Target: anti-sigma factor antagonist from Anaerococcus.

Target sequence: MFDKKIVNEDNLQTINLIGDLDVYSEDEFKTFINEEIDPNKNITIDLKDLDYIDSTGLGMFMNIYKMLNDNNKEIKIINAKDNIKKLFRITDLTDLFDME

Starting minibinder: MTKKEKEEAFFEIIKLQMIKMLEKIEEFKKEETEESFEEVEFVAVLIVGMLGMINNYKLANKVNKAIEKVLAVPLNERAKAIEELEKVLKKVLN

Here is the predicted structure of the unmutated complex.
Amino acid sequence: MFDKKIVNEDNLQTINLIGDLDVYSEDEFKTFINEEIDPNKNITIDLKDLDYIDSTGLGMFMNIYKMLNDNNKEIKIINAKDNIKKLFRITDLTDLFDME
Amino acid sequence: MTKKEKEEAFFEIIKLQMIKMLEKIEEFKKEETEESFEEVEFVAVLIVGMLGMINNYKLANKVNKAIEKVLAVPLNERAKAIEELEKVLKKVLN
Repeated sequence: MFDKKIVNEDNLQTINLIGDLDVYSEDEFKTFINEEIDPNKNITIDLKDLDYIDSTGLGMFMNIYKMLNDNNKEIKIINAKDNIKKLFRITDLTDLFDME
Repeated sequence: MTKKEKEEAFFEIIKLQMIKMLEKIEEFKKEETEESFEEVEFVAVLIVGMLGMINNYKLANKVNKAIEKVLAVPLNERAKAIEELEKVLKKVLN
């Protein structure tokens, strides 16, 4: 099960991802990225409600990173659970997403 | 930065992932557990996806084929089979 919520502000989008981000939610999330993400804003992704991510899901975060970086915008990830933080550490991506 | 410079910087991130993958391969060779192999596979899938983002399909296919060969053998044979993948990564990293 996968869901997402977005809050738009003048210079920031805050996105809450909920449930499981994997091969089964990939198409839904890719559509969301293409339709709802404004590459002219900085993005904060709040993972407090995300329970699972696989390498396909992490790849989609890299897609958002590249899209924003191409527009000189930054992405930040907050509130990731320990299991999800571990995956970013394994891949040495915590600094790229300014994770705490 | 230009688009070309940004793509080159993105490839440097991919190379950092390849360095990480070599580290995970060394850990797998030491432990030879399902769990340590899953970490290798996780990074491999990520690298293949990132190479696709910059349209480097030739290298993406090389990495993908090398990991497929590792997956085709039982766990206790993967430490030897993974040497081909190591060669692919090391050639890129020089």

All structures and binding changes here come from a model's assessment of each variant's interface and are computed, not measured.

## Mutant 1: K6N

Binder Lys6, in helix 1, rests on target Asp70 and hydrogen-bonds to Asn72 and the backbone of Asn69 and Asp70. What does K6N do?

Prediction: Binding is improved in the model, and K6N is carried forward. Asn6 touches and hydrogen-bonds to target Asp70 alone, while binder Gln17 loses its packing against target Thr91. A short polar side chain may suit this spot, though the contacts do not clearly explain the gain.

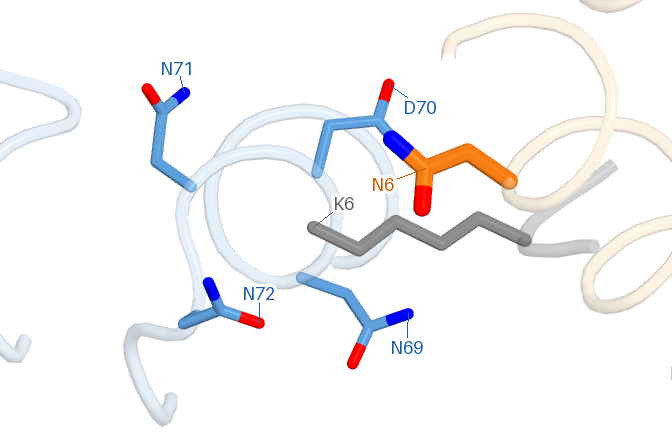
K6N near target Asn69, Asp70, Asn71 and Asn72, with the old side chain gray, the new one orange and target residues blue. Dashes in these pictures mark polar contacts in a single prediction; the text follows the consensus of the predictions, so the two can differ.

## Mutant 2: Q17F

Binder Gln17, in helix 1, hydrogen-bonds to the backbone of target Thr91. How does Q17F fare?

Prediction: It underperforms by a wide margin in silico, and the binder cannot be placed reliably. Phenylalanine's ring cannot supply that hydrogen bond, which probably matters here.

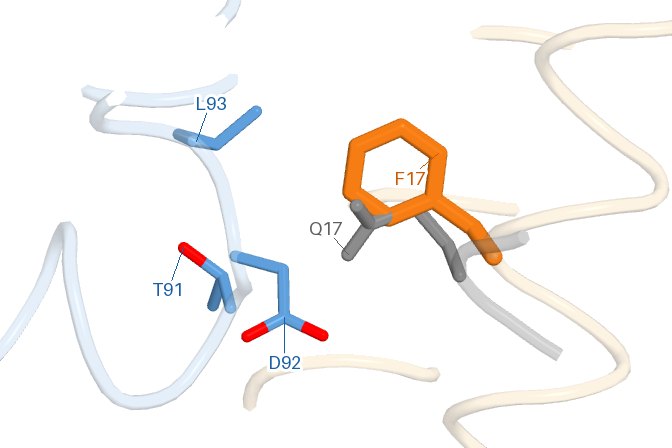
Q17F beside target Thr91, Asp92 and Leu93.

## Mutant 3: V45K

In helix 2, binder Val45 lies against target Ser55. What follows from V45K?

Prediction: The result is a predicted gain, and V45K joins the running best. Lys45 only grazes target Ser55, so the benefit may come from having a flexible, water-friendly residue at the interface's edge.

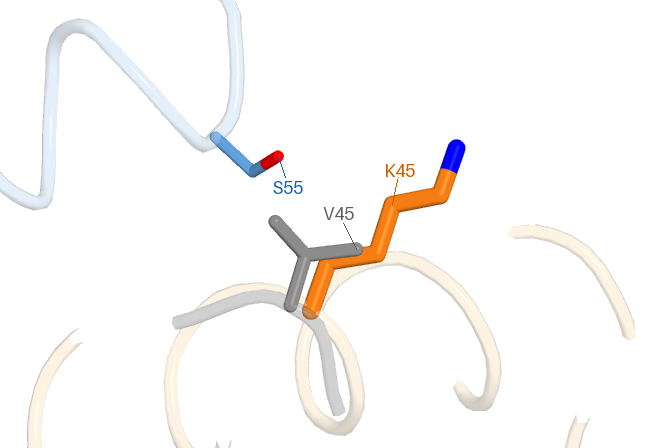
V45K beside target Ser55.

## Mutant 4: F42L

Binder Phe42, in helix 2, contacts target Asp54, Ser55, Leu58, Leu87, Ile90 and Thr91. What happens with the smaller side chain of F42L?

Prediction: Predicted binding is improved, so F42L is kept. Leu42 retains target Ser55, Leu58, Ile90 and Thr91, and binder Val43 now reaches Thr91, although binder Asn6 loses its hydrogen bond. Leucine may let the helix settle more comfortably on this largely hydrophobic patch.

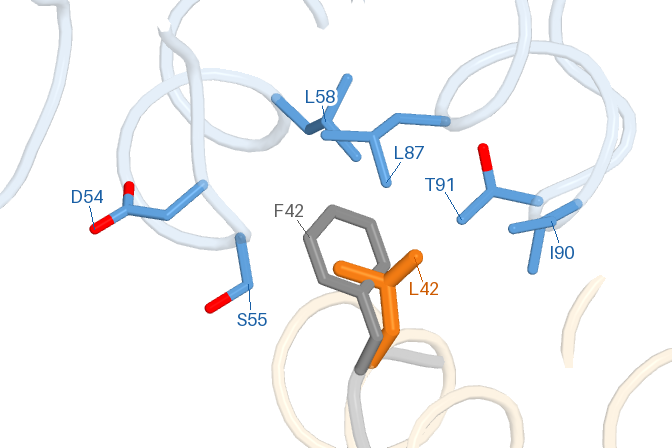
F42L among target Asp54, Ser55, Leu58, Leu87, Ile90 and Thr91.

## Mutant 5: M53N

Farther along helix 2, binder Met53 leans on target Met62, Asn63 and Lys66. What is the effect of M53N?

Prediction: There is a large predicted loss. Asn53 touches target Asn63 and hydrogen-bonds to the Gly59 backbone, but leaves Met62 and Lys66. The new bond apparently cannot replace methionine's nonpolar packing.

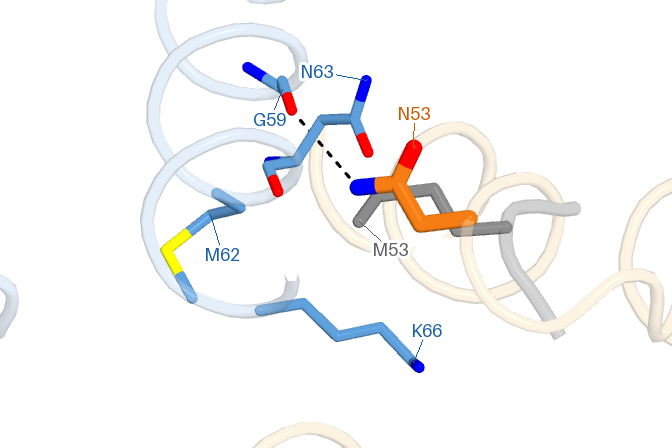
M53N near target Gly59, Met62, Asn63 and Lys66.

## Mutant 6: K45L

Binder Lys45 just brushes target Ser55. How does K45L compare?

Prediction: It underperforms the running best in silico. Leu45 meets target Asp54, Ser55, Leu58 and Leu87, and the binder shifts, forming salt bridges to target Lys86 and Asp92 while helix 1 loses contacts with target Tyr65, Asp70 and Ile90. Burying the leucine may pull the binder into a poorer overall position.

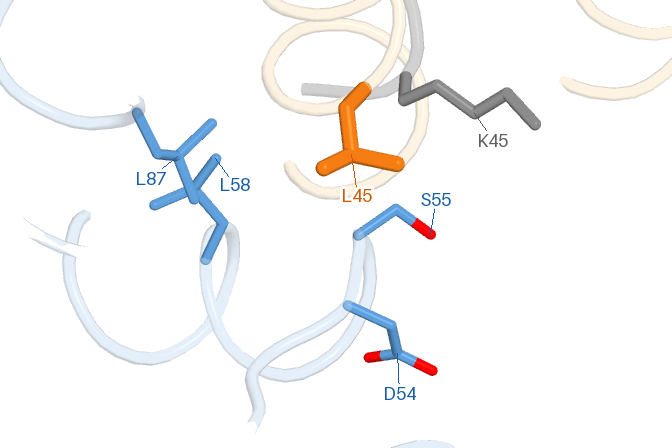
K45L near target Asp54, Ser55, Leu58 and Leu87, with the old binder overlaid on the new pose.

## Mutant 7: E39K and V43Y

In binder helix 2, Glu39 touches target Ile90 and Val43 touches target Thr91. What do E39K and V43Y do together?

Prediction: Predicted binding is sharply reduced, and no dependable arrangement emerges. Tyrosine may crowd the interface, or the charge reversal may be unfavorable; their effects cannot be separated.

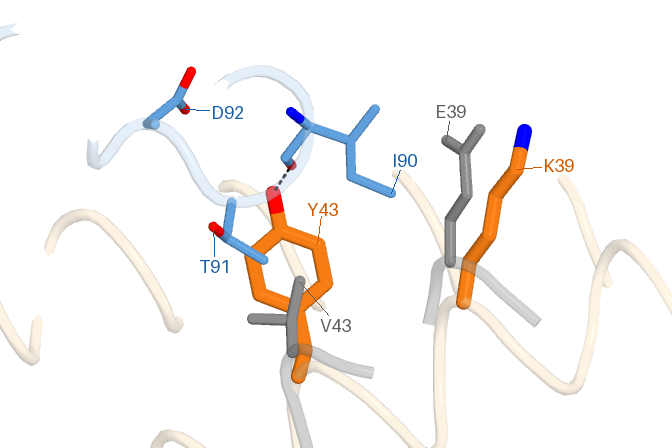
V43Y and E39K near target Ile90, Thr91 and Asp92.

## Mutant 8: N6L

Binder Asn6 sits against target Asp70. What comes of N6L, a nonpolar replacement of similar size?

Prediction: The predicted loss is large, and the binder's placement becomes uncertain. Leucine is probably a poor neighbor for a carboxylate, with which both asparagine and lysine can interact favorably.

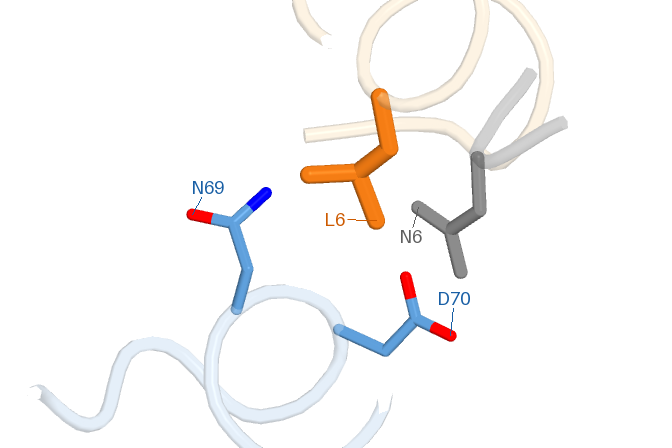
N6L beside target Asn69 and Asp70.

## Mutant 9: F10L

Binder Phe10, in helix 1, covers target Met62 and Lys66. How does the design respond to F10L?

Prediction: It underperforms badly in silico. Leu10 keeps target Lys66 but loses Met62, and added contacts from binder Asn6 and Ile13 do not compensate. The aromatic ring's reach seems important for covering the methionine.

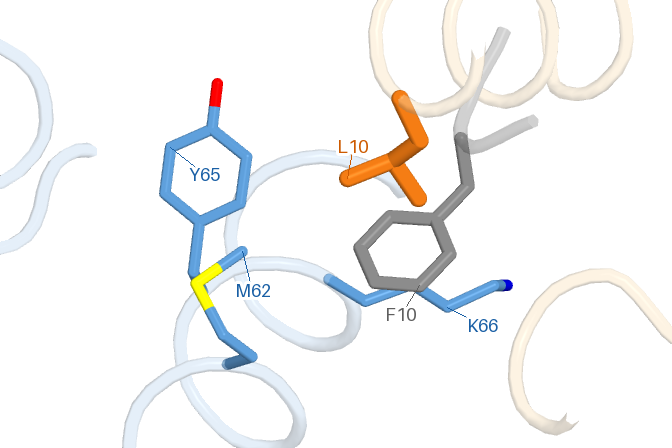
F10L near target Met62, Tyr65 and Lys66.

## Mutant 10: K24E

Binder Lys24, in helix 1, rests on target Ile90. What does reversing its charge with K24E do?

Prediction: Modelled binding is greatly reduced, with no trustworthy complex. Glutamate offers less hydrocarbon to target Ile90 and might be repelled by Asp92 nearby.

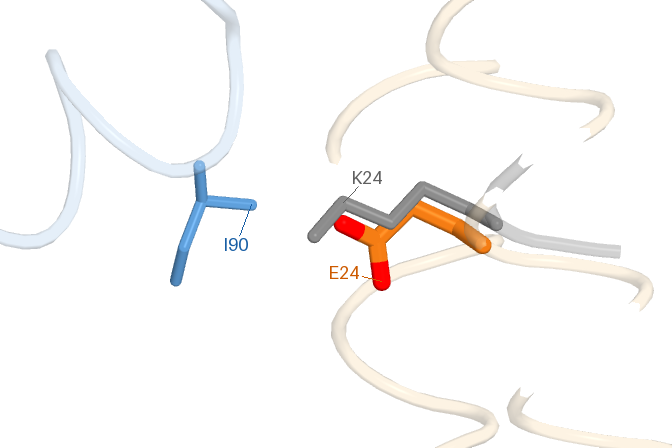
K24E beside target Ile90.

## Mutant 11: N6K and Q17R

Binder Asn6 touches target Asp70, and binder Gln17 hydrogen-bonds to the backbone of target Thr91. What happens when N6K restores the starting lysine alongside Q17R?

Prediction: The pair brings a large predicted gain, and both mutations are carried forward. Lys6 still touches target Asp70. Arg17 hydrogen-bonds to the backbone of target Thr91 and Asp92, lies against Asp92 and Leu93, and forms a salt bridge with Asp92. Binder Leu42, Val43 and Leu46 also add hydrophobic contacts. Arginine's reach and charge offer a plausible explanation, but this mutant isolates neither mutation.

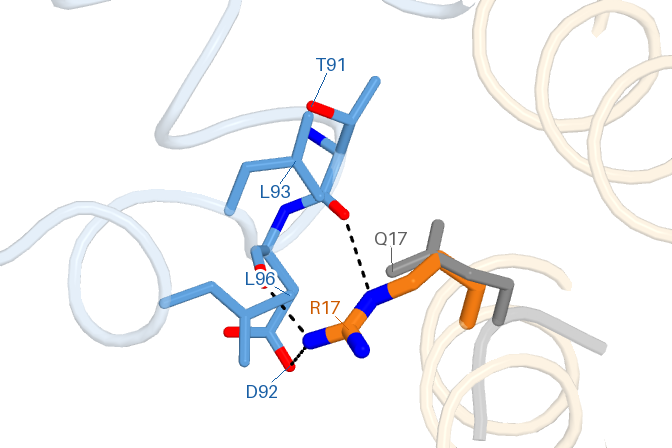
Q17R near target Thr91, Asp92, Leu93 and Leu96.

## Mutant 12: L42Y and L46N

Binder Leu42 contacts target Ser55, Leu58, Leu87, Ile90 and Thr91; one turn away, binder Leu46 contacts target Leu58, Thr91 and Leu93. How do L42Y and L46N fare?

Prediction: Together they cause a steep predicted loss, leaving the binding mode unresolved. Tyrosine's bulk, asparagine's polarity or both probably disrupt this hydrophobic cluster.

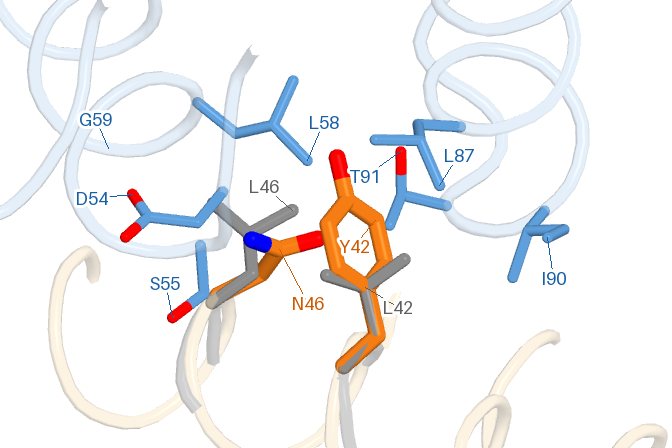
L42Y and L46N, overlaid on the earlier pose, near target Ser55, Leu58, Leu87, Ile90 and Thr91.

## Mutant 13: E7D

Binder Glu7, in helix 1, has no consistent contact with the target. What does E7D change?

Prediction: Predicted binding is essentially unchanged, and the running best stays. Asp7 forms a salt bridge with target Lys66, but such pairs may add little when exposed to water.

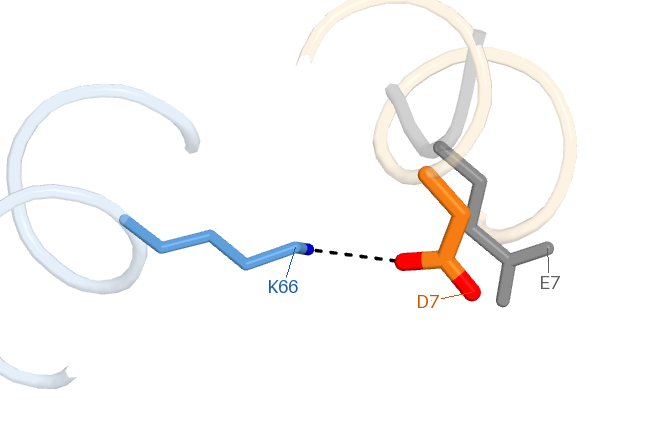
E7D beside target Lys66.

## Mutant 14: I13P and M53I

Binder Ile13, in helix 1, touches target Tyr65, while binder Met53 meets target Met62, Asn63 and Lys66. What results from I13P with M53I?

Prediction: The mutant roughly ties the running best in silico and is not kept. Pro13 makes no lasting contact, whereas Ile53 retains methionine's partners and binder Ile54 reaches target Lys66. Preserved nonpolar packing may explain the tie, although proline usually strains a helix and opposing effects could be cancelling.

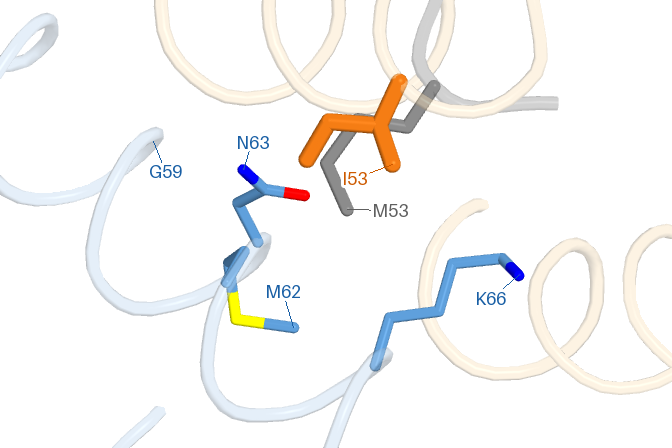
M53I near target Gly59, Met62, Asn63 and Lys66.

## Mutant 15: K20W and M53N

Binder Lys20, in helix 1, lies against target Ile90 and Asp92, and binder Met53 against target Met62, Asn63 and Lys66. What does pairing K20W with M53N do?

Prediction: Predicted binding is reduced. Trp20 covers target Ile90, Thr91 and Asp92 and hydrogen-bonds to the Ile90 backbone. However, Asn53 scarcely reaches target Gly59 and Asn63, and binder Arg17 loses part of its network. M53N was harmful alone and may be again; tryptophan's own effect is unclear.

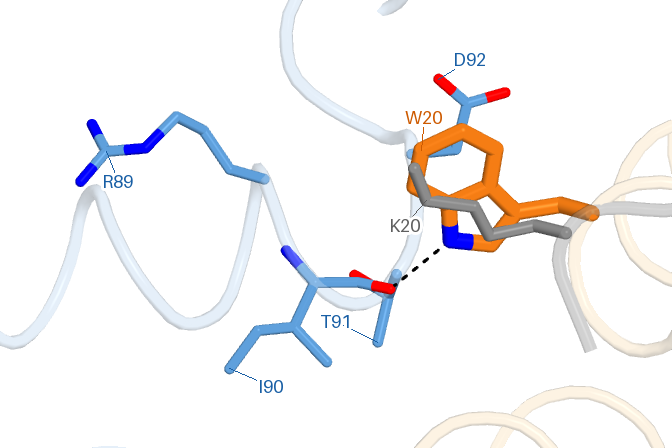
K20W near target Arg89, Ile90, Thr91 and Asp92.

## Mutant 16: E32K

Binder Glu32 sits in a loop with no regular partner on the target. Does E32K make a difference?

Prediction: Computed binding stays about level, and the mutation is left out. Lys32 finds no stable partner either, probably because the loop is too far from the interface.

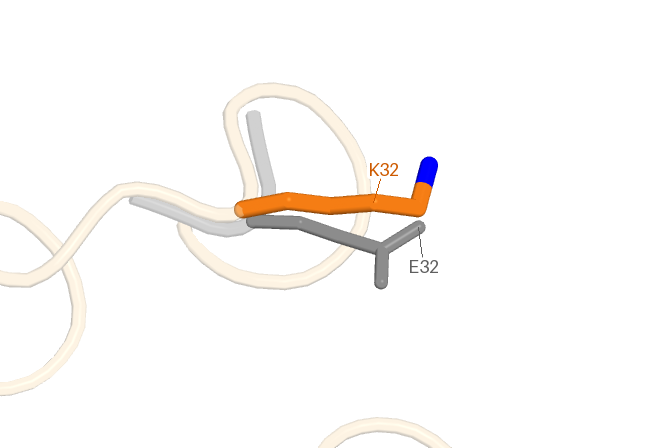
E32K, with no target residue close enough to draw.

## Mutant 17: R17L

Binder Arg17 hydrogen-bonds to the backbone of target Thr91 and Asp92, pairs with Asp92's charge and touches Leu93. What is the effect of R17L?

Prediction: It heavily underperforms in silico. Leu17 merely rests on target Thr91, and a new salt bridge from binder Lys20 to target Asp92 does not compensate. As with Q17F, the likely cause is the loss of polar bonding at position 17.

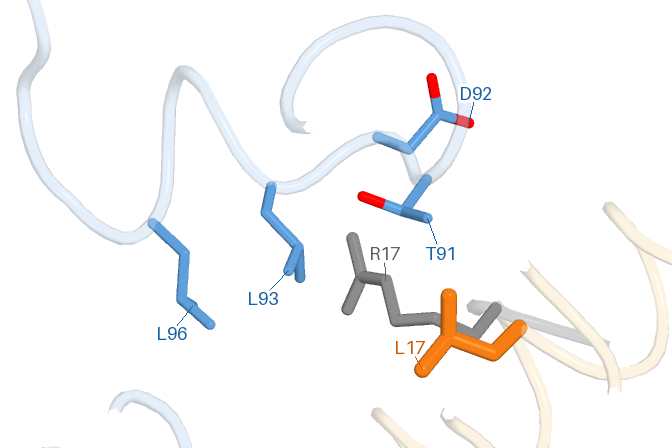
R17L near target Thr91, Asp92, Leu93 and Leu96.

## The overall best

Mutant 11 is the overall best. It differs from the start by Q17R, F42L and V45K, far outperforms it in silico, and has a confidently predicted interface.

Final sequence: MTKKEKEEAFFEIIKLRMIKMLEKIEEFKKEETEESFEEVELVAKLIVGMLGMINNYKLANKVNKAIEKVLAVPLNERAKAIEELEKVLKKVLN

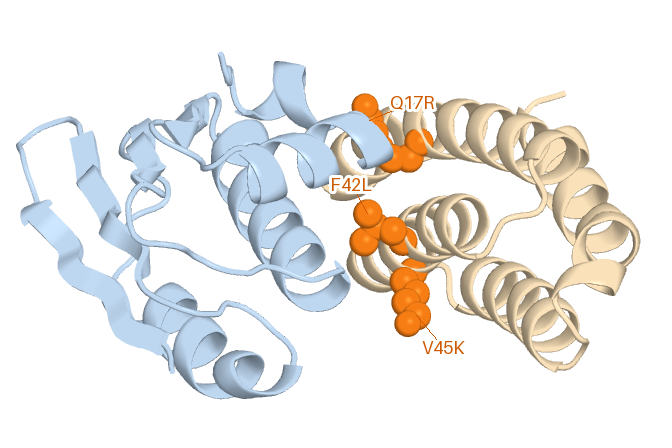
The final complex, with the target pale blue, the binder pale orange and side chains that differ from the start as orange spheres.

## What does this target want from a binder?

The predictions favor hydrophobic packing from two helices, together with a polar anchor. The preferred anchor is binder Arg17, which engages the backbone of target Thr91 and Asp92 as well as Asp92's charge. Phenylalanine and leucine there both bring large predicted losses.

Binder Leu42, Val43 and Leu46 cover the target patch formed by Leu58, Leu87, Ile90, Thr91 and Leu93, with leucine preferred to phenylalanine at 42. Around target Met62 and Lys66, the predictions favor aromatic Phe10 over leucine and a nonpolar residue such as methionine at binder position 53. At the binder's edges, they favor lysine or asparagine at 6 and lysine at 24 and 45.

The modelled results argue against leucine at binder positions 6 and 45, glutamate at 24, asparagine at 53, and the pairs E39K with V43Y and L42Y with L46N. Extra contacts alone are a poor guide, since a new salt bridge or hydrogen bond can accompany unchanged or reduced predicted binding.